The target was SURF1-like protein.

Target sequence: MVLIIACIALGQWQWNRHENRDAVITSINNNYNSAPVPLAEVLPTTDTALKPEQVWTPVTVTGHYLQDGTALLRNRPIKSTPSVHVLVPFETTDGKVMLVNRGWVPYRNNANRPDLPAPPSGEVTLTVHLRQDEPKTERDAPVGQVQAINIDQSLAAGAEYGNLDPLWAQGRTYQAYGSLASEDPAPTAGISALPKPDIDPRSHLSYAFQWWVFAVGALGGFFVLYFRERTLKRAAREGLNVNPFLALNELAESGQGTDLAPEVTASARPTKQGRKARARLEEDYEDSLFE

Starting minibinder: SDPIVEEIFQTVEENKQLIQQLKDQGKTDVAALFQPVVDEQEEEAQILDEQADNPPDHWQLEAQFLLQDSKDFAQLIKKMVAL

The two are predicted to dock like this:
């Protein structure tokens, strides 16, 4: 009935939820280790959104760092070590801008900006893993720092600290940022590489199994009431005194309304559908009327 | 608070209203079956909201999953209301 349908639908929803999440997480893990492709194959334009299954895709891009636009991501520890991440704008050879997280340094002073090695000067070819833009945060941060890797906020923070035009990258900024995997030419020491993400799928199989058990239990309850209806009809045909009030109450719970016992018992002539259903019930102990 | 979390809360509120529609139709057994899912979605949304100030690495992905899950569940409840 409606409850059984709801149990099945809920179990199916839980199963689909688990499969969708696992597929995305599996794609991300596979992307991380895949061979890099040119950035334009994944993001042909700056308006192209990075899809969840494309997250962590390694891409190559050539251009130069815009050191003056550097922002620091605070309050993002690495392996329980307090640290800041170094976010540097990167201008591609075709004039587009991507925010790049170059890595992290230990956080050693609560109030001061740490000394940072300069990024490579001149033309650089990067390999980065593509990441989705983080949501904007309303939390205040010192000048040149951010609390999340939101591309617009990070570019604005870096521009403010570096005394750049606030609109310097307007209209030419990718909507994804890159987590640095490598640089050619190789960087000088001083910034630690970003670790691989720790994304483990949650198991939702127990929830789907639980809802399937509820559906089976509800179906079993309807079969019990259905078989009690057959017993009542058999007893009535054999002339037994059976309390019809108890049987009718049980039938009403199993029958999804009034299409079974009340109309059949109230009519001297069964309907064509009622006669067919009753004949199947009498011949088949276990049959399902609706499947 | 964060726009994605606000959208999740809006969807949870819609789901609560859809659950109430099931109750108004007399489908209280279906409403009782679905209510714990909506309660879990609200609890997860509250956790994401609390985490937004210092998000773990997978915060954005979890928020996107919850938003999609809550919207898919809204469609499921609507189907049960239509029955």
């Amino acid at each position: 009935m409606v409850l059984i349908i709801a149990c099945i639908a809920l179990g199916q929803w839980q199963w689909n939820r688990h499969e969708n999440r696992d597929a995305v997480i599996t794609s991300i893990n596979n992307n991380y280790n895949s061979a890099p492709v040119p950035l334009a194959e994944v993001l042909p334009t700056t308006d192209t959104a990075l899809k969840p299954e494309q997250v962590w895709t390694p891409v190559t891009v050539t251009g130069h760092y815009l050191q003056d636009g550097t922002a620091l991501l605070r309050n993002r520890p690495i392996k329980s070590t307090p640290s800041v991440h170094v976010l540097v704008p990167f201008e591609t050879t075709d004039g587009k801008v991507m925010l790049v997280n170059r890595g992290w340094v230990p956080y050693r002073n609560n109030a001061n900006r740490p000394d940072l090695p300069a990024p490579p000067s001149g033309e650089v070819t990067l390999t980065v893993h593509l990441r989705q833009d983080e949501p904007k945060t309303e939390r205040d941060a010192p000048v040149g720092q951010v609390q999340a890797i939101n591309i617009d906020q990070s570019l604005a923070a870096g521009a403010e600290y570096g005394n750049l035009d606030p609109l310097w990258a307007q209209g030419r900024t990718y909507q994804a940022y890159g987590s640095l995997a490598s640089e050619d030419p190789a960087p000088t020491a001083g910034i630690s590489a970003l670790p691989k993400p720790d994304i483990d799928p949650r198991s939702h199989l127990s929830y789907a199994f639980q809802w399937w058990v509820f559906a089976v239990g509800a179906l079993g309850g309807f079969f019990v009431l259905y078989f009690r209806e057959r017993t009542l009809k058999r007893a009535a045909r054999e002339g037994l005194n059976v309390n019809p009030f108890l049987a009718l109450n049980e039938l009403a719970e199993s029958g999804q309304g009034t299409d079974l016992a009340p109309e059949v018992t109230a009519s001297a002539r069964p309907t064509k559908q009622g006669r067919k259903a009753r004949a199947r019930l009498e011949e088949d102990y276990e049959d399902s009327l609706f499947e | 608070s964060d726009p994605i979390v606000e959208e999740i809360f809006q969807t949870v509120e819609e789901n609560k209203q859809l659950i109430q529609q099931l109750k108004d139709q007399g489908k209280t057994d279906v409403a009782a079956l679905f209510q714990p899912v909506v309660d879990e979605q609200e609890e997860e949304a509250q956790i994401l909201d609390e985490q937004a100030d210092n998000p773990p690495d997978h915060w954005q992905l979890e928020a996107q999953f919850l938003l999609q899950d809550s919207k898919d569940f809204a469609q499921l409840i609507k189907k049960m209301v239509a029955l």

All structures here were generated by computer, and the effects on binding were predicted from them rather than measured.

## Design 1: positions 30, 34 and 65

The replacements were V to F at position 30, F to L at 34 and F to L at 65. The binder's V30 had rested on the target's V2, L3 and A6, F34 on its A6, and F65 on its R21, V24 and I25.

Following these changes, the target was predicted to be bound less well than by the starting design, which remained the parent. The binder shifted. F30 kept the same partners and L34 met the target's L10, but L65 retained only its R21. Thinner hydrophobic packing at 65 may have contributed.

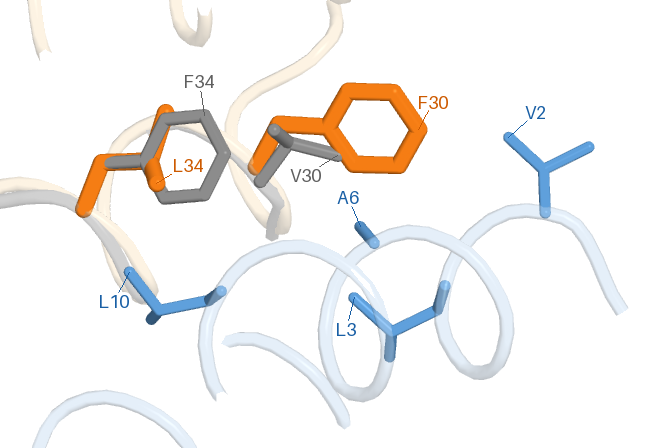
V to F at 30 and F to L at 34, with old side chains gray, new ones orange and the target's V2, L3, A6 and L10 blue. These views use one predicted model apiece and draw its polar contacts as dashes; the text follows the consensus of the predictions, so the two can differ.

## Design 2: positions 72 and 76

Next came D to G at position 72 and L to E at 76. D72 had only grazed the target's W13, while L76 lay against its A9 and W13.

This variant's affinity was estimated to be close to the parent's, and the parent stayed. E76 still leaned on the target's W13, and the binder's Q68 gained a hydrogen bond to the target's N20. Glutamate's short hydrocarbon stem may have partly stood in for leucine.

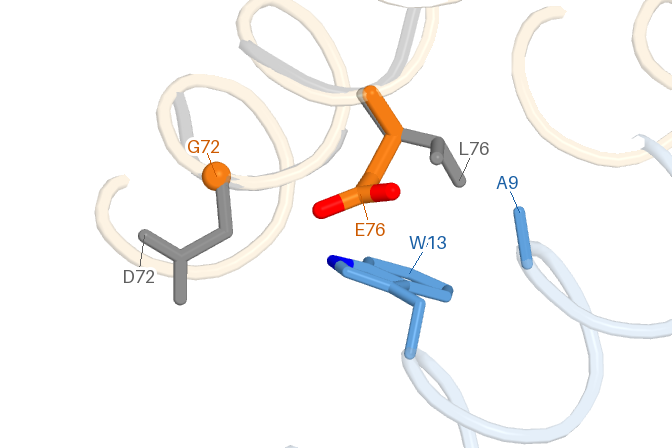
L to E at 76 and D to G at 72, beside the target's A9 and W13.

## Design 3: positions 30 and 65

This design combined V to Q at position 30 with F to K at 65. V30 had covered the target's V2, L3 and A6, and F65 its R21, V24 and I25.

With these replacements, the binder's modelled hold loosened sharply, and both were dropped. No reliable binding arrangement emerged. Each put a polar group against a largely greasy surface, and lysine might also have been repelled by the target's R21.

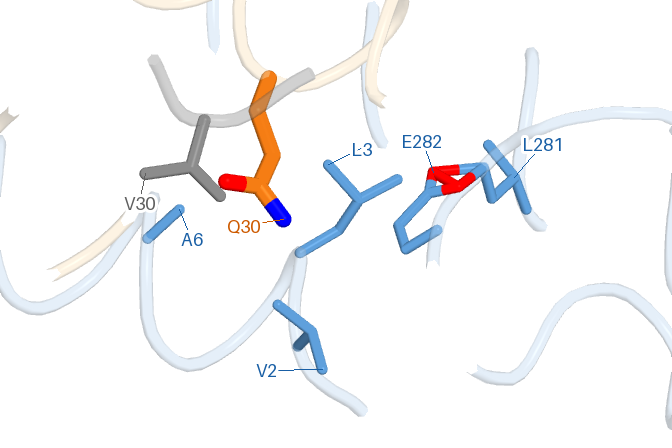
V to Q at 30, with the target's V2, L3 and A6.

## Design 4: positions 40 and 62

Here the replacements were E to H at position 40 and E to G at 62. E40 had brushed the target's Y207, and E62 had no consistent partner.

Once they were made, the parent was outperformed in predicted binding, and this design took its place. H40 settled against the target's S206 and F209, while G62 just reached its P201. A histidine ring plausibly suited that aromatic neighbor better than a carboxylate would, though neither change was tested alone.

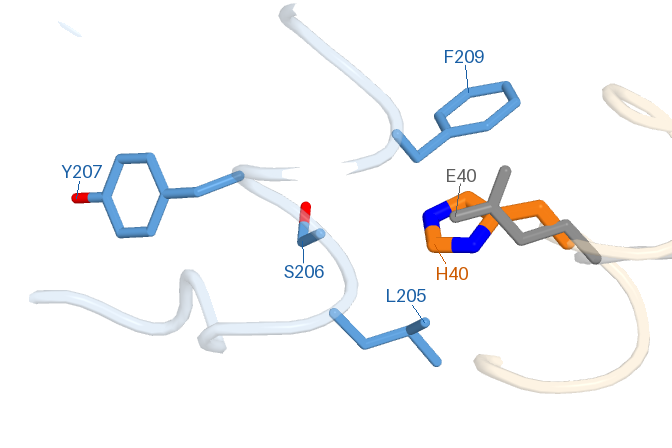
E to H at 40, near the target's S206, Y207 and F209.

## Design 5: positions 61, 65 and 76

The changes were L to W at position 61, F to M at 65 and L to F at 76. L61 had touched the target's I28, F65 its R21, V24, I25 and P201, and L76 its A9 and W13.

The target was now expected to be bound far less well than by the parent, which was kept. The binder could not be placed with confidence. All the new side chains were hydrophobic, so shape was a likelier problem than polarity.

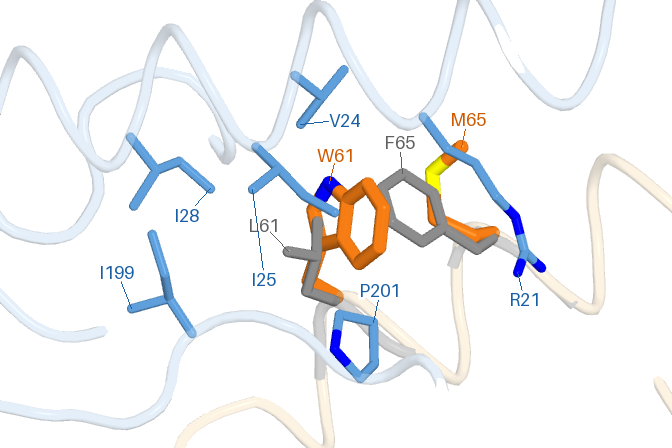
L to W at 61 and F to M at 65, with the target's R21, V24, I25 and I28.

## Design 6: positions 69, 76 and 83

This design carried D to G at position 69, L to V at 76 and L to V at 83. D69 had formed salt bridges with the target's R17 and R21. L76 sat on the target's A9 and W13, and L83 skimmed its I5.

Estimated affinity fell far below the parent's, so nothing was retained. No dependable complex was found. Glycine removed the charge facing the arginines, and both glycine and valine favor helices less than leucine does, so the binder's third helix may also have suffered.

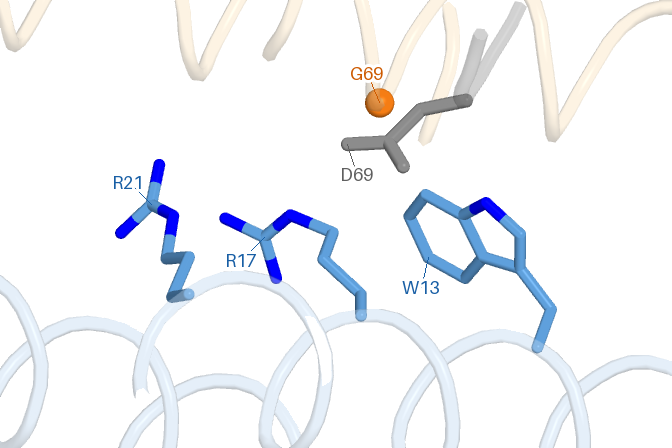
D to G at 69, facing the target's W13, R17 and R21.

## Design 7: positions 54 and 65

N to E at position 54 was paired with F to E at 65. N54, in a loop, had lightly touched the target's N75, R76 and P77, while F65 lay across its R21, V24, I25 and P201.

The computed grip weakened greatly, and the parent stood. The binder's position was left uncertain. Although glutamate could complement an arginine, it would probably have covered the target's V24 and I25 poorly.

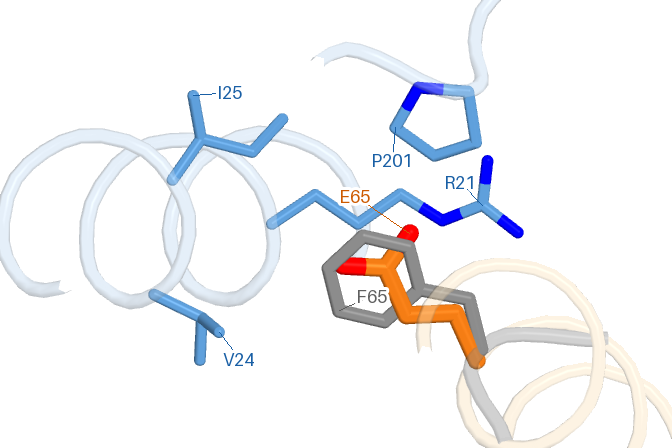
F to E at 65, with the target's R21, V24, I25 and P201.

## Design 8: positions 53 and 57

The replacements were D to N at position 53 and D to E at 57. D53 had made a salt bridge with the target's R139. D57 had a salt bridge and a backbone hydrogen bond with the target's R131, and touched its W56 and P197.

The parent remained much the better binder in the predictions. N53 stayed against the target's R139 without the charge pairing, and the binder moved, bringing E57 to the target's F290 and E291. These conservative-looking changes may have removed the charge and reach that located this region.

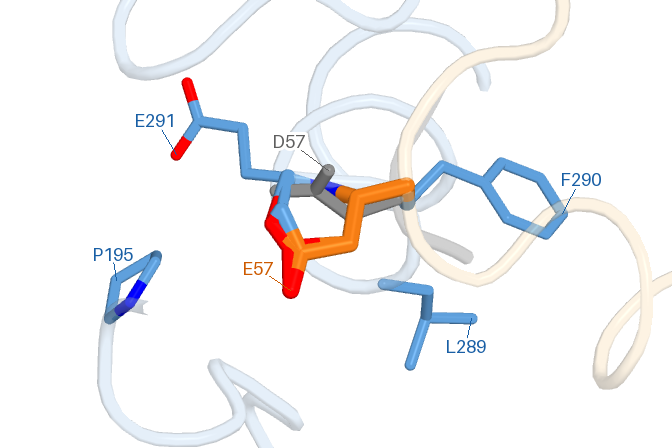
D to E at 57, with the target's F290 and E291.

## Design 9: positions 33, 34 and 55

Next were L to Y at position 33, F to D at 34 and P to N at 55. L33 had nestled among the target's L3, A6, C7 and L10, F34 against its A6, and P55 against its R76 and E134.

Following these replacements, predicted binding was far poorer, and the parent continued. No trustworthy placement emerged. Polar groups probably suited the target's hydrophobic first helix badly, and losing proline may have slackened the binder's loop.

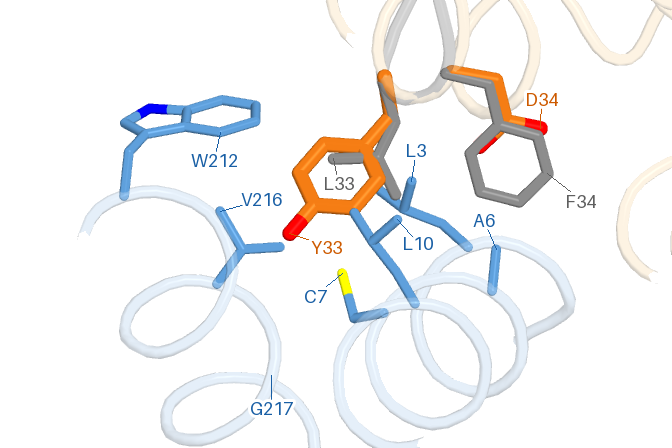
L to Y at 33 and F to D at 34, with the target's L3, A6, C7 and L10.

## Design 10: positions 36 and 57

P to L at position 36 accompanied D to E at 57. P36 had rested on the target's W212, and D57 had engaged its R131, W56 and P197.

The variant's affinity was estimated to be much lower than the parent's, and it was set aside. The binder shifted, leaving L36 without a lasting partner and E57 only near the target's D198. As in design 8, the longer acid no longer paired with the target's R131, suggesting that length mattered, though it was never changed alone.

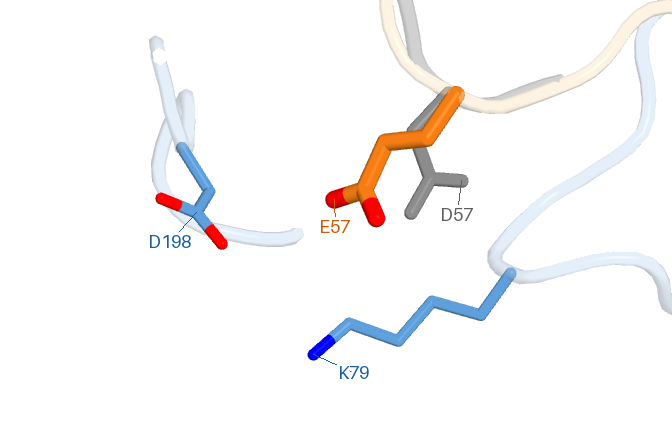
D to E at 57, near the target's K79 and D198.

## Design 11: positions 37 and 69

This design had V to I at position 37 and D to Q at 69. V37 had touched the target's W13 and F209, and D69 was salt-bridged to its R17 and R21.

With this pair, the modelled hold slackened considerably, so the parent was unchanged. In a displaced complex, I37 met the target's L10 and W13, and Q69 its W13 and R17. Neutral glutamine could not form the salt bridges, a likely cost shared with design 6.

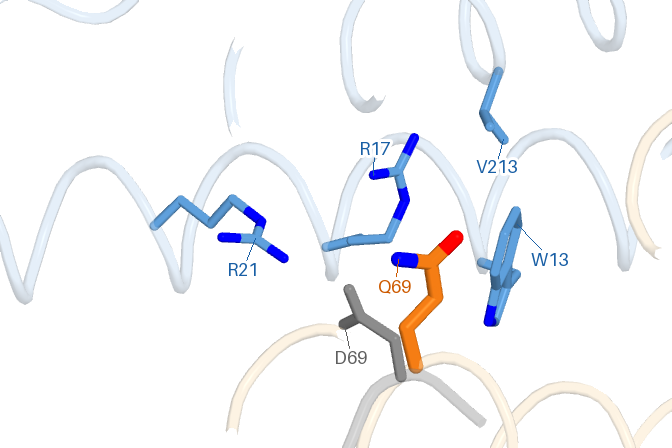
D to Q at 69, with the target's W13, R17 and R21.

## Design 12: positions 60 and 72

The replacements were Q to M at position 60 and D to E at 72. Q60 had sat loosely beside the target's Q132, D133 and P135, and D72 at the edge of its W13.

The parent was surpassed in predicted binding, and this design succeeded it. M60 fitted against the target's Q132, while E72 remained peripheral. New hydrogen bonds joined the binder's D53 to the target's E138 backbone, H58 to its W56, and the L61 backbone to its Q132. Methionine may have helped seat this region, although glutamate's greater helix preference could also have contributed.

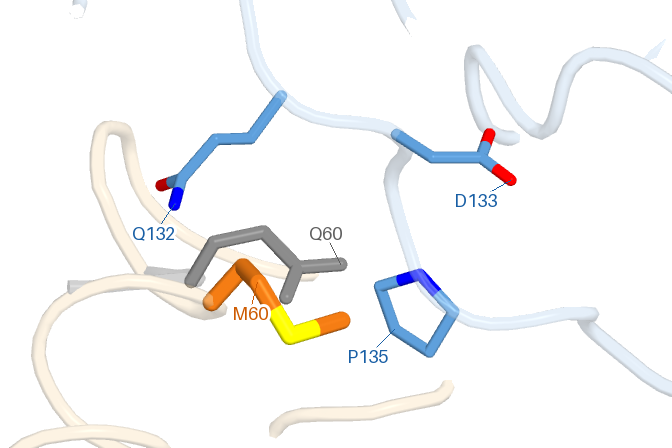
Q to M at 60, beside the target's Q132, D133 and P135.

## Design 13: positions 64 and 65

Q to M at position 64 came with F to L at 65. Q64 had hydrogen-bonded to the target's Q132. F65 lay on the target's R21 and V24, with a backbone hydrogen bond to that arginine.

The target was predicted to be bound much more weakly, and both changes were discarded. The binder moved, M64 found no regular partner, and L65 again touched only the target's R21. Methionine lacked the hydrogen-bonding amide, and leucine probably covered less than the ring had.

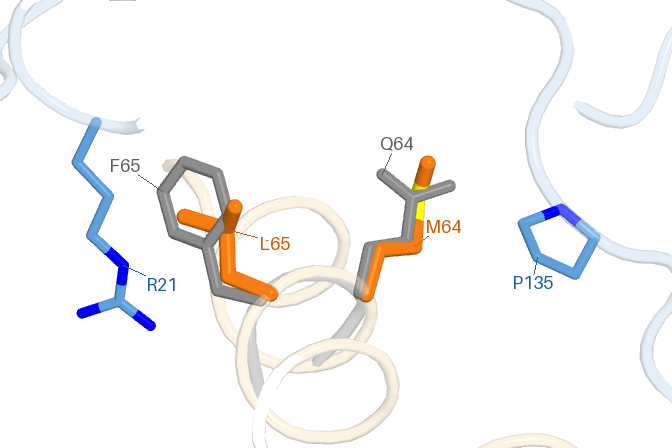
F to L at 65 and Q to M at 64, with the target's R21 and P135.

## Design 14: positions 55 and 72

Here the changes were P to W at position 55 and E to V at 72. P55 had tucked against the target's E134, P135 and A148, while E72 grazed its W13.

Estimated affinity dropped well below that of the parent, which was retained. V72 leaned on the target's W13, but W55 lay at its R76 and P77, and the repositioned binder lost contacts with its P135 and E138. Tryptophan may have been too bulky for proline's niche.

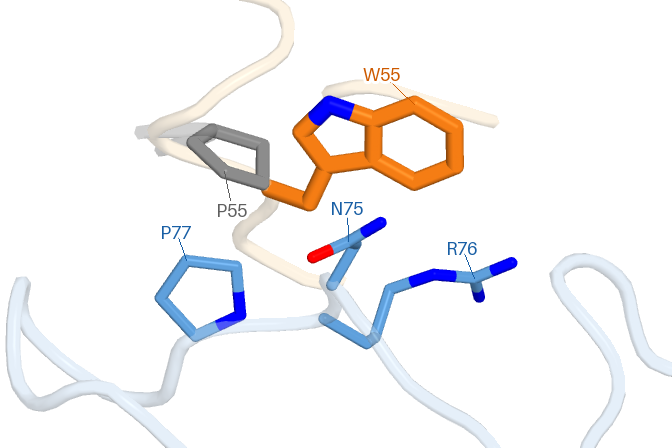
P to W at 55, with the target's N75, R76 and P77.

## Design 15: positions 30 and 54

This design joined V to W at position 30 with N to E at 54. V30 had contacted the target's V2, L3 and A6, and N54 its R139.

The binder's computed hold became far looser, and the parent stayed. W30 hydrogen-bonded to the target's V2 backbone but lost its L3, while E54 only brushed its R76. The binder also slid off contacts with the target's P135 and E138, perhaps because either replacement disturbed a close fit.

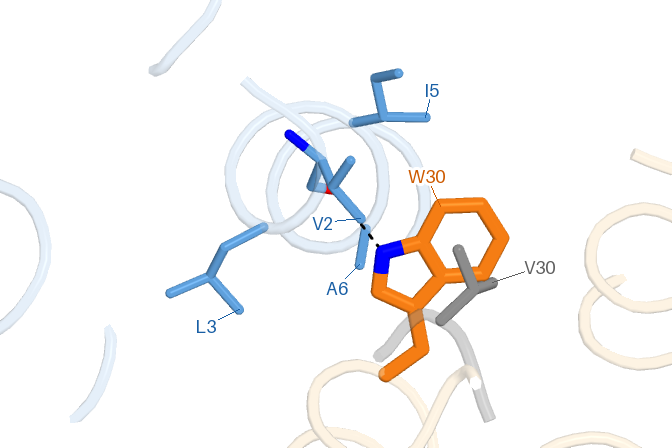
V to W at 30, with the target's V2, L3, I5 and A6.

## Design 16: positions 2 and 64

The replacements were D to E at position 2 and Q to K at 64. D2 had rested on the target's P135, and Q64 had hydrogen-bonded to its Q132.

The parent was predicted to bind far better and was kept. K64 preserved the hydrogen bond, but E2 only skimmed the target's loop around P135, and the binder's A52 and P55 lost that proline as the complex shifted. With other contacts gained, these losses did not clearly explain so large a drop.

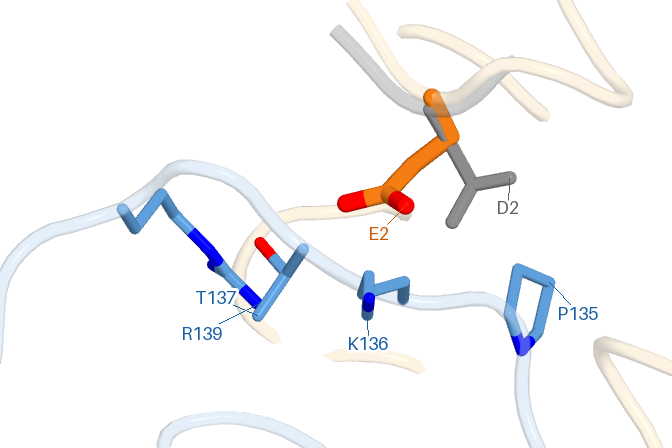
D to E at 2, near the target's P135, K136, T137 and R139.

## Design 17: positions 51, 58 and 62

The changes were Q to E at position 51, H to F at 58 and G back to E at 62. Neither Q51 nor G62 had a consistent partner, while H58 hydrogen-bonded to the target's W56 and touched its I199.

Following these replacements, the target was predicted to be bound better than by the parent, and the changes were carried forward. F58 spread across the target's V55, W56, P197 and I199, and E62 formed a salt bridge with its R21. E51 stayed out of contact. Broader hydrophobic packing and the charge pair probably outweighed the lost hydrogen bonding.

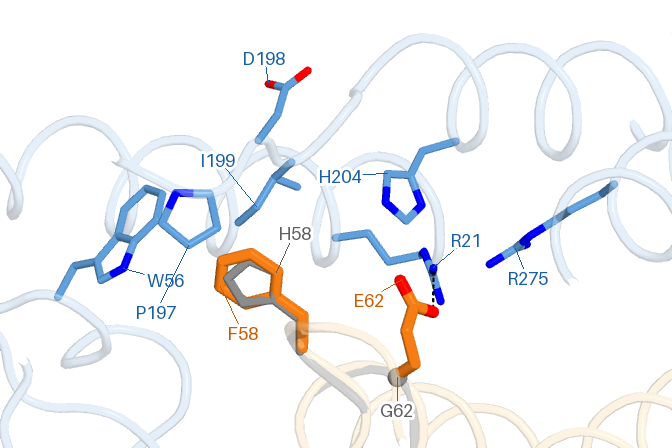
H to F at 58 and G to E at 62, with the target's R21, W56, P197 and I199.

## What the target wanted

Design 17 was the best overall, with a confidently modelled interface and far better predicted binding than the start. It carried the new residues H40, E51, F58, M60 and E72, although H40 no longer showed a clear contact.

Final sequence: SDPIVEEIFQTVEENKQLIQQLKDQGKTDVAALFQPVVDHQEEEAQILDEEADNPPDFWMLEAQFLLQDSKEFAQLIKKMVAL

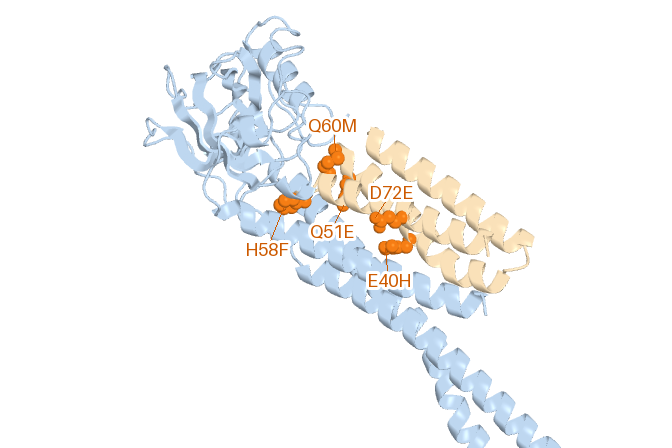
The final complex, with the target pale blue, the binder pale orange and side chains that differ from the start as orange spheres.

The predictions favored hydrophobic side chains along the target's first helix, from V2 to W13, supplied by the binder's V30, L33, F34, V37, F73, L76 and M80. They also favored phenylalanine at 65 against the target's R21 and V24, flanked by the acids D69 and E62 facing its R17 and R21.

At the other end, the preferred binder had compact P55 beside the target's P135, D53 at its R139, aromatic F58 by its W56 and I199, and M60, L61 and the hydrogen-bonding Q64 around its Q132.

Since replacements always came in groups, individual blame remained uncertain. Still, the predictions argued against bulky or polar residues at 30, losing the ring at 65 or the charge at 69, lengthening D57, and replacing N54, P55 or Q64.